# Shaping a nanobody against a PTS sugar transporter IIA subunit

The starting design is a 114-residue nanobody that meets its target, a PTS sugar transporter subunit IIA from Lactobacillales, with all three CDR loops. Every structure and binding effect here is computed, not measured, and may be mistaken.

Target: MDIRDLLLKNVMIMDLKGTTKEAVIDEMVAKYHAEGIVTDADEYRNDILKRESESTTGIGEGIAMPHAKDSAVTRATVLFAKSTKGVDFNALDGQPVHLFFMIAAPEGANNEHLAALAALSSTFDQ

Starting nanobody: QVQLVESGGGLVQAGGSLRLSCAASGSVDGALYRGWYRQAPGKQRELVAAITINGRIIYADSVKGRFTLSRDNAKNTVYLQMNSLKPEDTAVYYCNVALDGNYWGQGTQVTVSS

A model of the two together, with the target as the first chain:
């Protein structure tokens, strides 16, 4: 699976406005909801935040990969978002996050979720 | 599901060394990172070291140069080699895998006496 097949132009945010973890998650979930990828924005938002509270998805070098499986997700999708100023995401290396890949997967779609993570990993092996 | 089993903790004098092991049962393919956190009495749990999905290893500043994270994929195990131990390294050390959710080991006590 190629990451480019998962990145839809209409699920991109090139200039995130939020300045906090919760605010940028809200913006990304709202975009998913507006595009019909997520049918219940509040439920999905809460699942993302719950997953993030267990340990960060900010893997360092300005990148985070917020994710949750949720029955409100209609199909596996990756949302790309960029923050010019950066957001404190409690990343592993202590640096602000500028590039977000929010990974949406339907409930029970473990293989698609892991495939999206693997595709993102190969993108960074440059 | 993934289960994590830690070993290798114990009591050691300052300047000494310990090696922690964390074996995973089940697949950890696609994990965002695997590694170690620690929690000292009265403090919040903090990152010690992690190897990320991109293969990069990140260390807390307080352990850089003293601790080395490695893995053995054949044994599905990560190791934390802790050298030049200090009393402030005393904590419960927890193995962690960040995958579709977070998985934690039971914790292993490391005590460094002066």

Numbering runs sequentially along each chain, without an antibody scheme. In CDR1, Leu32 rests on target Thr57, Met65, His67 and Leu117, while Tyr33 reaches target Ser55, Thr56 and Leu92. In CDR2, Arg56 forms salt bridges with target Glu61 and Asp93. In CDR3, Asp100 pairs with target Lys69, and Asn102 meets target Glu54 and Ser55.

Each candidate makes swaps in the working design, the best nanobody so far, and is compared with it.

## CDR1 and its neighbouring loops

Tyr33 hydrogen-bonds to target Ser55 and the Thr56 backbone and packs on Leu92. Leu99 touches target Leu114 and bonds through its backbone to His67. Is Y33F/L99W a worse binder than the working design?

Prediction: Yes, worse. Phe33 keeps only the packing, while Trp99 shifts to target Ala115 and adds a backbone bond to Arg51. Those additions may not repay the contacts given up.

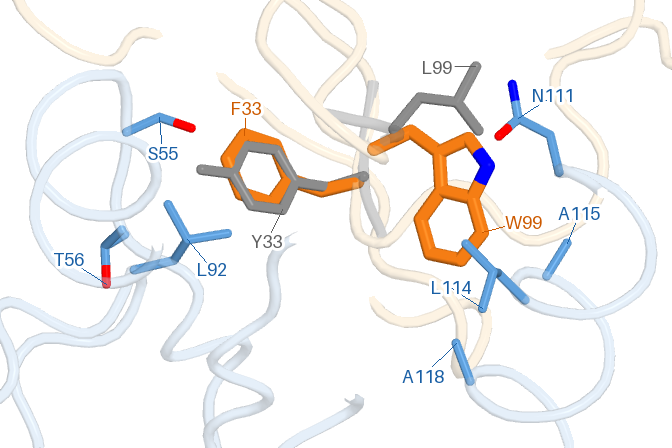
Y33F/L99W near target Ser55, Thr56 and Leu114, with old side chains gray, new ones orange and target residues blue. Dashes in these pictures mark polar contacts in a single prediction; the description keeps to bonds found in a majority of the models.

Ile53 packs against target Ser121 and bonds to it through the backbone. How would binding shift if it changed along with the same two residues, in Y33I/I53L/L99K?

Prediction: It would likely weaken. Ile33 touches target Ile59 and Leu92, Leu53 trades Ser121 for Met65, and Lys99 leaves Leu114. The combined loss of hydrogen bonds and packing may be responsible.

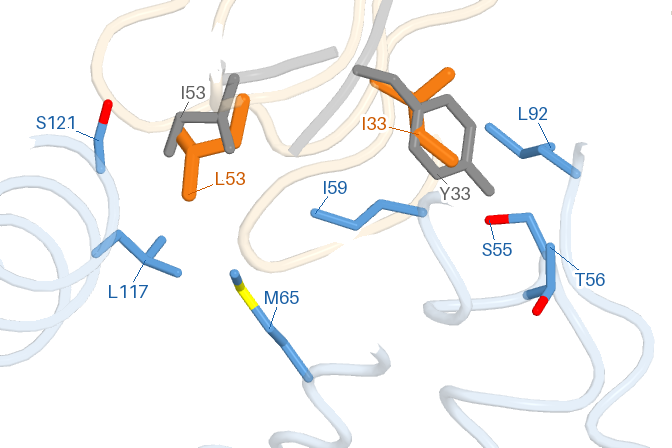
Y33I and I53L near target Ile59, Met65 and Ser121.

Asp29 grazes target Leu114, and Thr52 grazes Ile59 and Leu92, the latter shared with Tyr33. Does D29Y/Y33T/T52M disrupt association?

Prediction: Yes, severely. No reliable pose emerges, so contacts cannot tell us which swap matters.

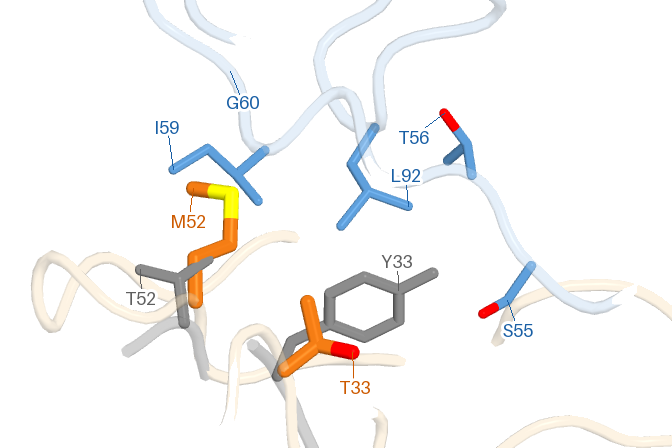
Y33T and T52M near target Thr56, Ile59 and Leu92.

Leu32 lies against target Thr57, Met65, His67 and Leu117, and Ile58 against Leu92 and Asp93. Could L32D/I58L boost affinity?

Prediction: No, it likely reduces it. Asp32 gains a salt bridge to target Arg51 and a hydrogen bond to His67, while Leu58 retains only Leu92. A charged carboxylate probably makes a poor substitute for leucine on this largely oily patch.

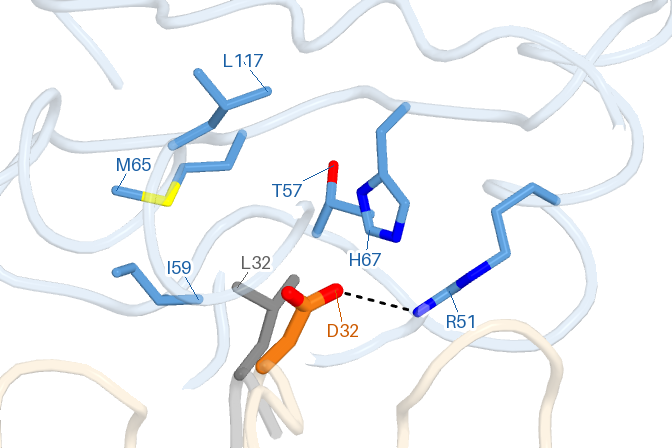
L32D near target Arg51, Met65, His67 and Leu117.

Arg56 pairs with target Glu61 and Asp93, whereas Ala98 only brushes Arg51 and Ser55. Up, down or flat: how does R56L/A98W affect binding?

Prediction: Down. Leu56 touches target Asp93 but cannot form salt bridges. Trp98 covers target Arg51, Ser55 and Thr57, while the nanobody's Asn102 and Leu47 lose their contacts. Both lost charge pairing and crowding are plausible causes.

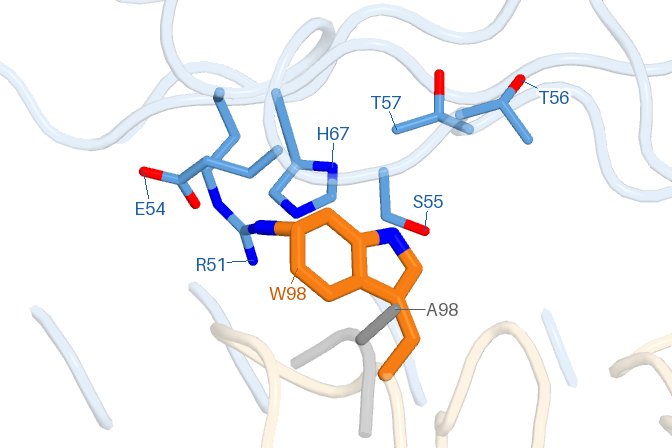
A98W near target Arg51, Ser55 and Thr57.

Tyr33 and Thr52 sit by target Leu92, and Asp100 pairs with target Lys69. Does Y33L/T52M/D100P bind worse than the working design?

Prediction: Yes, far worse, with no trustworthy pose. Proline removes a charge and restricts the backbone, but its effect cannot be separated from the others.

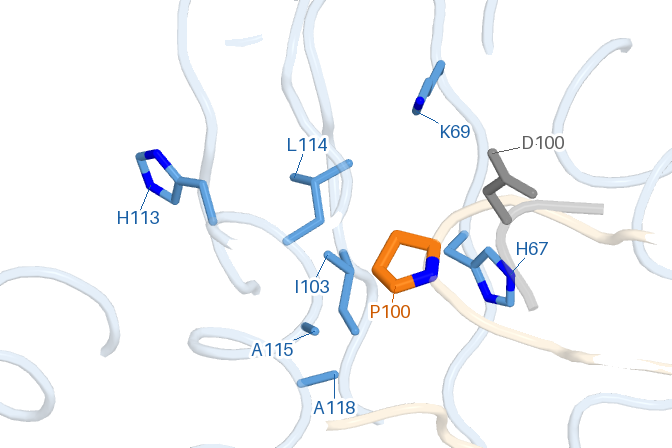
D100P near target Lys69, His113 and Leu114.

Leu32 covers the patch around target Met65, and Tyr33 bonds to Ser55 and Thr56. What would L32Y/Y33F do to binding?

Prediction: It would probably weaken sharply. The complex cannot be modelled with confidence. A tyrosine ring may fit poorly in leucine's place, though that is conjecture.

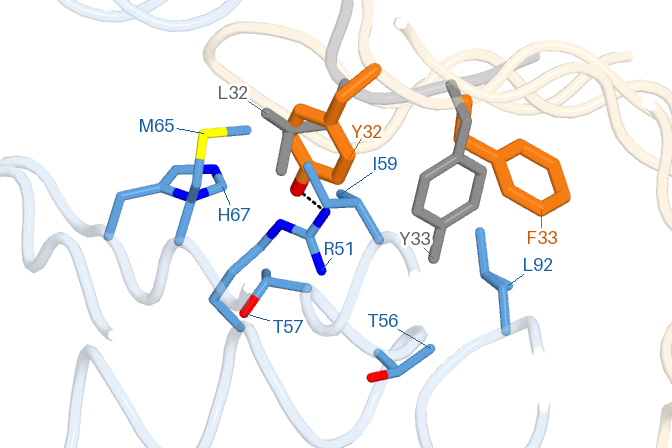
L32Y/Y33F near target Thr56, Met65 and His67.

Leu32 and Leu99 contact target Leu117 and Leu114 respectively, and Asp100 contacts Lys69. Does L32R/L99A/D100E interfere with association?

Prediction: Yes, strongly, and no dependable pose remains. Giving up two leucines that cover hydrophobic surface is a possible reason.

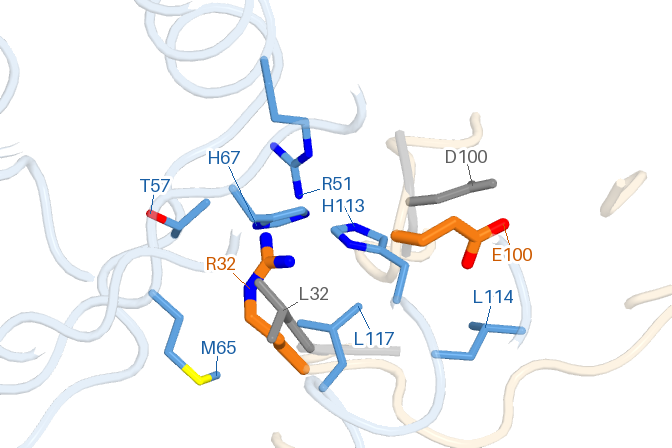
L32R and D100E near target Met65, His67 and Leu114.

Asp29 barely reaches target Leu114, Tyr33 bonds to Ser55 and Thr56, and Gly101 skims Arg51 and Glu54. Could D29A/Y33V/G101L raise affinity?

Prediction: No, it likely lowers it greatly. The pose is too uncertain to offer an explanation.

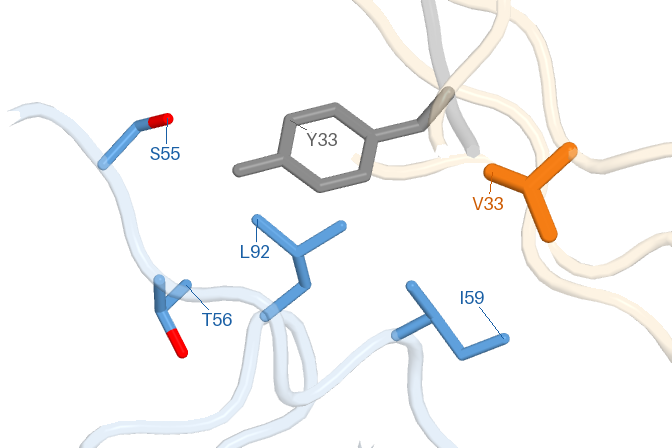
Y33V near target Ser55, Thr56, Ile59 and Leu92.

## Around the target's Ser55–Glu61 loop and Leu92

Tyr33 packs on target Leu92 and bonds to Ser55 and Thr56, while Ala50 hardly touches Leu92. Does Y33F/A50Y send binding up, down or leave it flat?

Prediction: Far down. Both rings pack on target Leu92, but the hydrogen bonds from position 33 vanish and Asn102 leaves target Glu54. The rings may crowd each other, although the contacts do not fully explain so large a drop.

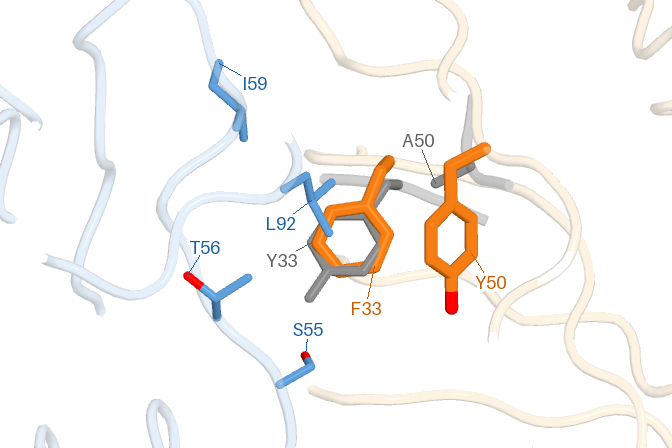
Y33F/A50Y near target Ser55, Thr56 and Leu92.

Tyr33 bonds to target Ser55, which Ala98 grazes along with Arg51. Is Y33I/A98Y a poorer binder than the working design?

Prediction: Yes, poorer. Ile33 keeps target Leu92, Tyr98 spreads over Arg51, Ser55, Thr57 and His67, and Ile53 gains packing. Yet Leu47 loses target Leu92 and Asn102 loses Glu54, as happened with Trp98. A large ring at 98 may displace other parts of the interface.

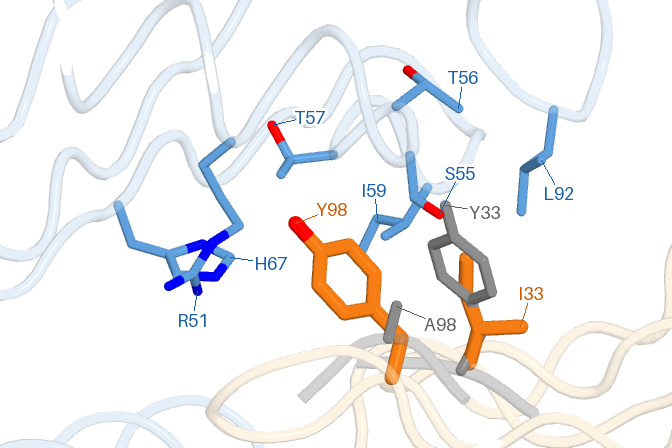
Y33I/A98Y near target Arg51, Ser55, His67 and Leu92.

Asn54 lies loosely by target Ser121, Phe124 and Asp125, Ala98 by Arg51 and Ser55, and Gly101 by Arg51 and Glu54. How would binding shift with N54L/A98M/G101S?

Prediction: It would probably strengthen, and this candidate becomes the working design. Leu54 nestles against target Ile59, Glu61, Ile63 and Phe124, Met98 packs on Ser55, and Ser101 barely reaches Arg51. Filling a mostly hydrophobic pocket with leucine is an appealing explanation, but no candidate isolates that swap.

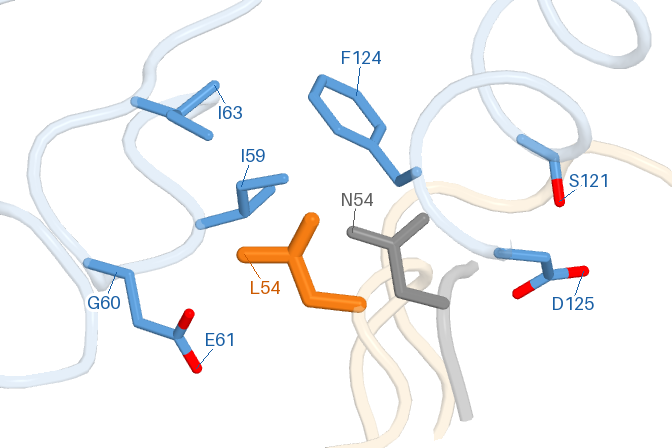
N54L near target Ile59, Glu61, Ile63 and Phe124.

## Around the target's Arg51, Lys69 and Asn110–Ser121 stretch

Leu32 now touches target Thr57, Ile59, Met65 and Leu117. Leu99 packs on target Leu114 with backbone bonds to Arg51 and His67, and Ser101 grazes Arg51. Does L32T/L99I/S101R disrupt association?

Prediction: Yes, it does. Thr32 only skims its patch, Ile99 loses target Leu114 and Arg51, and Arg101 adds no firm contact. Thinner hydrophobic packing is the likely cost.

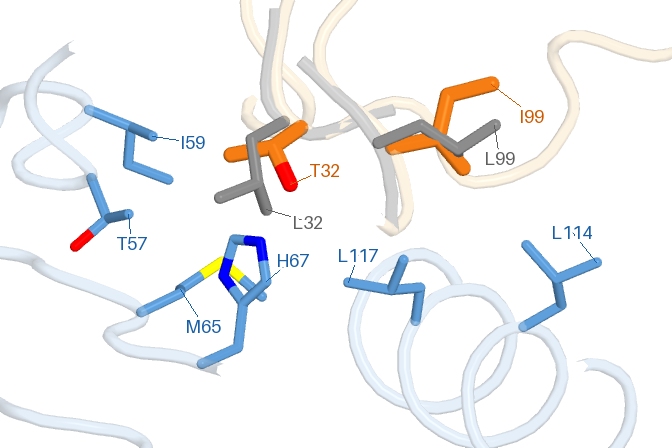
L32T and L99I near target Met65, Leu114 and Leu117.

Tyr33 bonds to target Ser55 and Thr56 and packs on Ile59 and Leu92. Asp100 pairs with target Lys69, touches His113 and Leu114, and makes a backbone bond to Arg51. Could Y33I/D100H boost affinity?

Prediction: Yes, it likely does, and both swaps carry forward. Ile33 preserves the packing without the hydrogen bonds. His100 bonds to target Lys69 through side chain and backbone and lies against Asn110, His113 and Leu114, while Ser101 also bonds to Lys69. A ring able to both pack and hydrogen-bond may outweigh the salt bridge. The hydroxyl of Tyr33 appears dispensable in this setting.

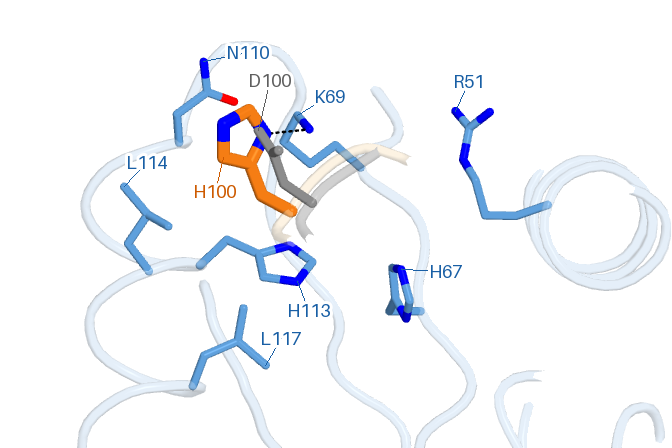
D100H near target Lys69, Asn110, His113 and Leu114.

Ile53 packs on target Ser121, and Met98 on Ser55, Thr57 and His67. Up, down or flat for binding with I53N/M98T?

Prediction: Up, making this the new working design. Asn53 hydrogen-bonds to target Ser121, Thr98 bonds to Arg51, and Leu32 regains contact with Ile59. Compact polar side chains seem to suit these polar partners, though their separate contributions are unknown.

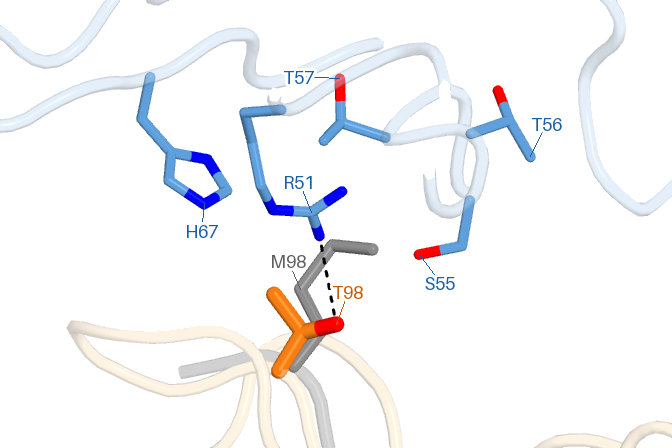
M98T near target Arg51, Ser55, Thr57 and His67.

Gly30 grazes target Leu117, and Leu99 packs on Leu114. Asn102 rests on target Arg51 and bonds to Glu54 and Ser55. Is G30Q/L99N/N102L worse at binding than the working design?

Prediction: Yes, much worse. Gln30 reaches target Ala118 and Asn99 keeps Leu114, but Leu102 merely packs on Glu54. Asn53 and His100 each lose a hydrogen bond too. Leucine's inability to make asparagine's side-chain bonds probably contributes.

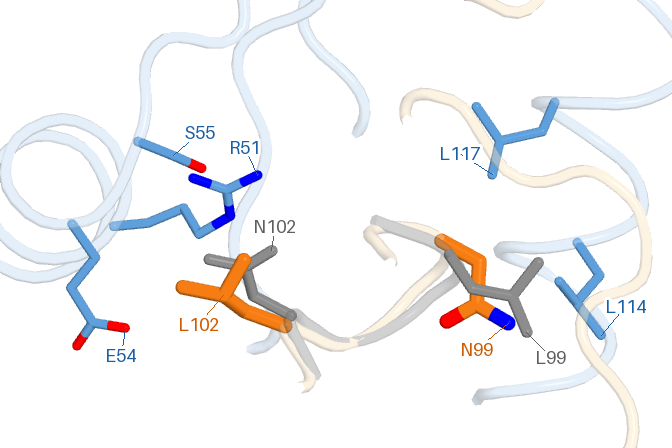
L99N and N102L near target Glu54, Ser55 and Leu114.

Leu99 covers target Leu114, His100 lies along Asn110, His113 and Leu114, and both His100 and Ser101 bond to Lys69. How would binding respond to L99K/H100D/S101R?

Prediction: It would likely weaken greatly. Lys99 makes only backbone bonds, to target Arg51 and His67, and Asp100 and Arg101 scarcely touch the target. Thr98 also loses its bond. Two added positive charges near target Arg51 and Lys69 may unsettle the loop, which would explain why aspartate fails to recover its salt bridge.

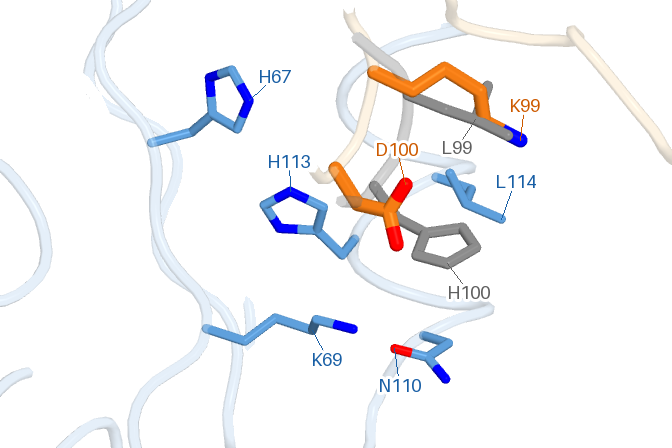
L99K and H100D near target Lys69, His113 and Leu114.

Leu32 packs on target Ile59, Met65 and Leu117, and Ser101 bonds to Lys69. Does L32P/S101A hinder association?

Prediction: Yes, association suffers. Pro32 loses target Ile59, Ala101 cannot keep the side-chain bond to Lys69, and His100 loses its bond to Asn110. Proline's shorter reach and the missing hydroxyl could both matter.

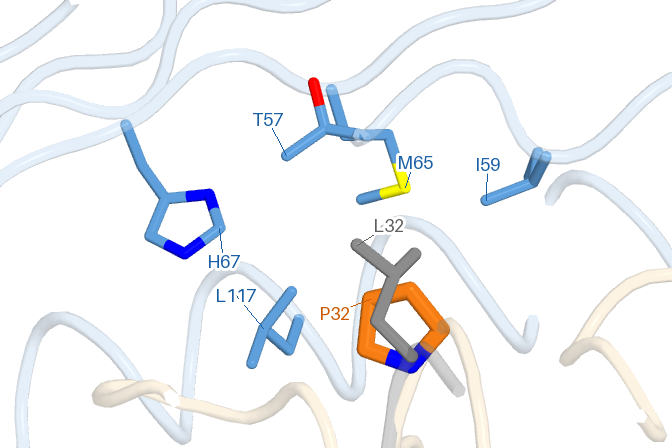
L32P near target Ile59, Met65 and Leu117.

Thr98 bonds to target Arg51, and Asn102 rests on Arg51 while bonding to Glu54 and Ser55. Could T98M/N102G improve affinity?

Prediction: No, it likely reduces it sharply. Met98 packs on target Arg51, Ser55 and Thr57, Gly102 makes almost no contact, and His100 loses bonds to Lys69 and Asn110. Since an earlier working design accommodated Met98, removing Asn102 is the stronger suspect.

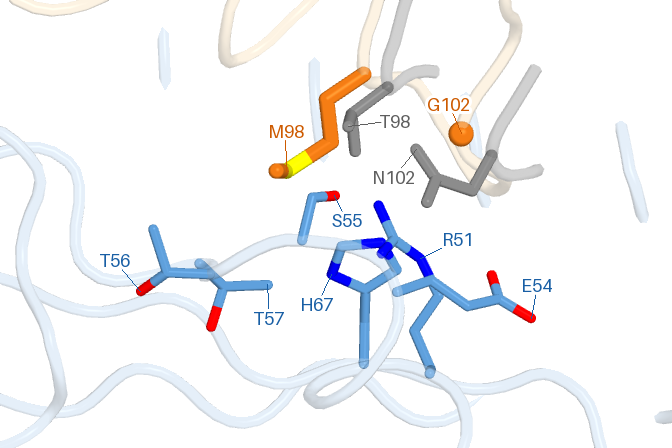
T98M/N102G near target Arg51, Glu54 and Ser55.

## The whole interface

The best design carries Y33I/I53N/N54L/A98T/D100H/G101S. It is predicted to bind far better than the start, with a confidently modelled interface.

Final nanobody: QVQLVESGGGLVQAGGSLRLSCAASGSVDGALIRGWYRQAPGKQRELVAAITNLGRIIYADSVKGRFTLSRDNAKNTVYLQMNSLKPEDTAVYYCNVTLHSNYWGQGTQVTVSS

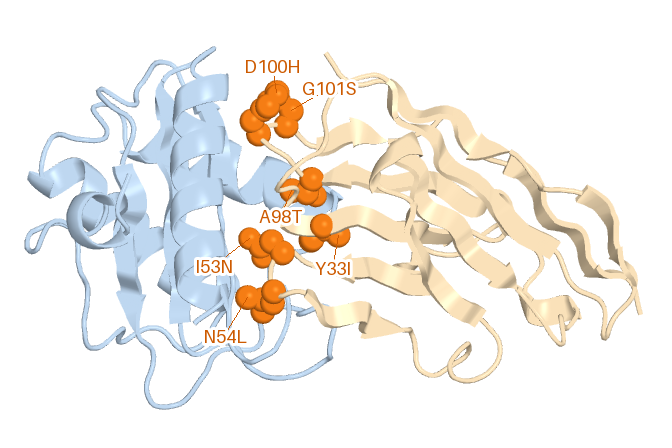
The final complex, with the target pale blue, the nanobody pale orange and side chains that differ from the start as orange spheres.

Because swaps always came in groups, the preference at any one position is an inference. The predictions favor aliphatic side chains over the target's hydrophobic surface: Leu32 on target Ile59, Met65 and Leu117, Ile33 on Ile59 and Leu92, Leu54 by Ile63 and Phe124, and Leu99 on Leu114. Nanobody Leu47 and Ile58 add cover on target Leu92.

At the polar sites, they favor well-placed bonding partners: Asn53 for target Ser121, Arg56 for Glu61, Thr98 for Arg51, Ser101 for Lys69, and Asn102 for Glu54 and Ser55. His100 combines both roles, bonding to target Lys69 and Asn110 while packing on His113 and Leu114.

The predictions disfavor replacing Leu32, Leu99 or Asn102, placing large rings at nanobody positions 50 or 98, and adding positive charge at 99 or 101.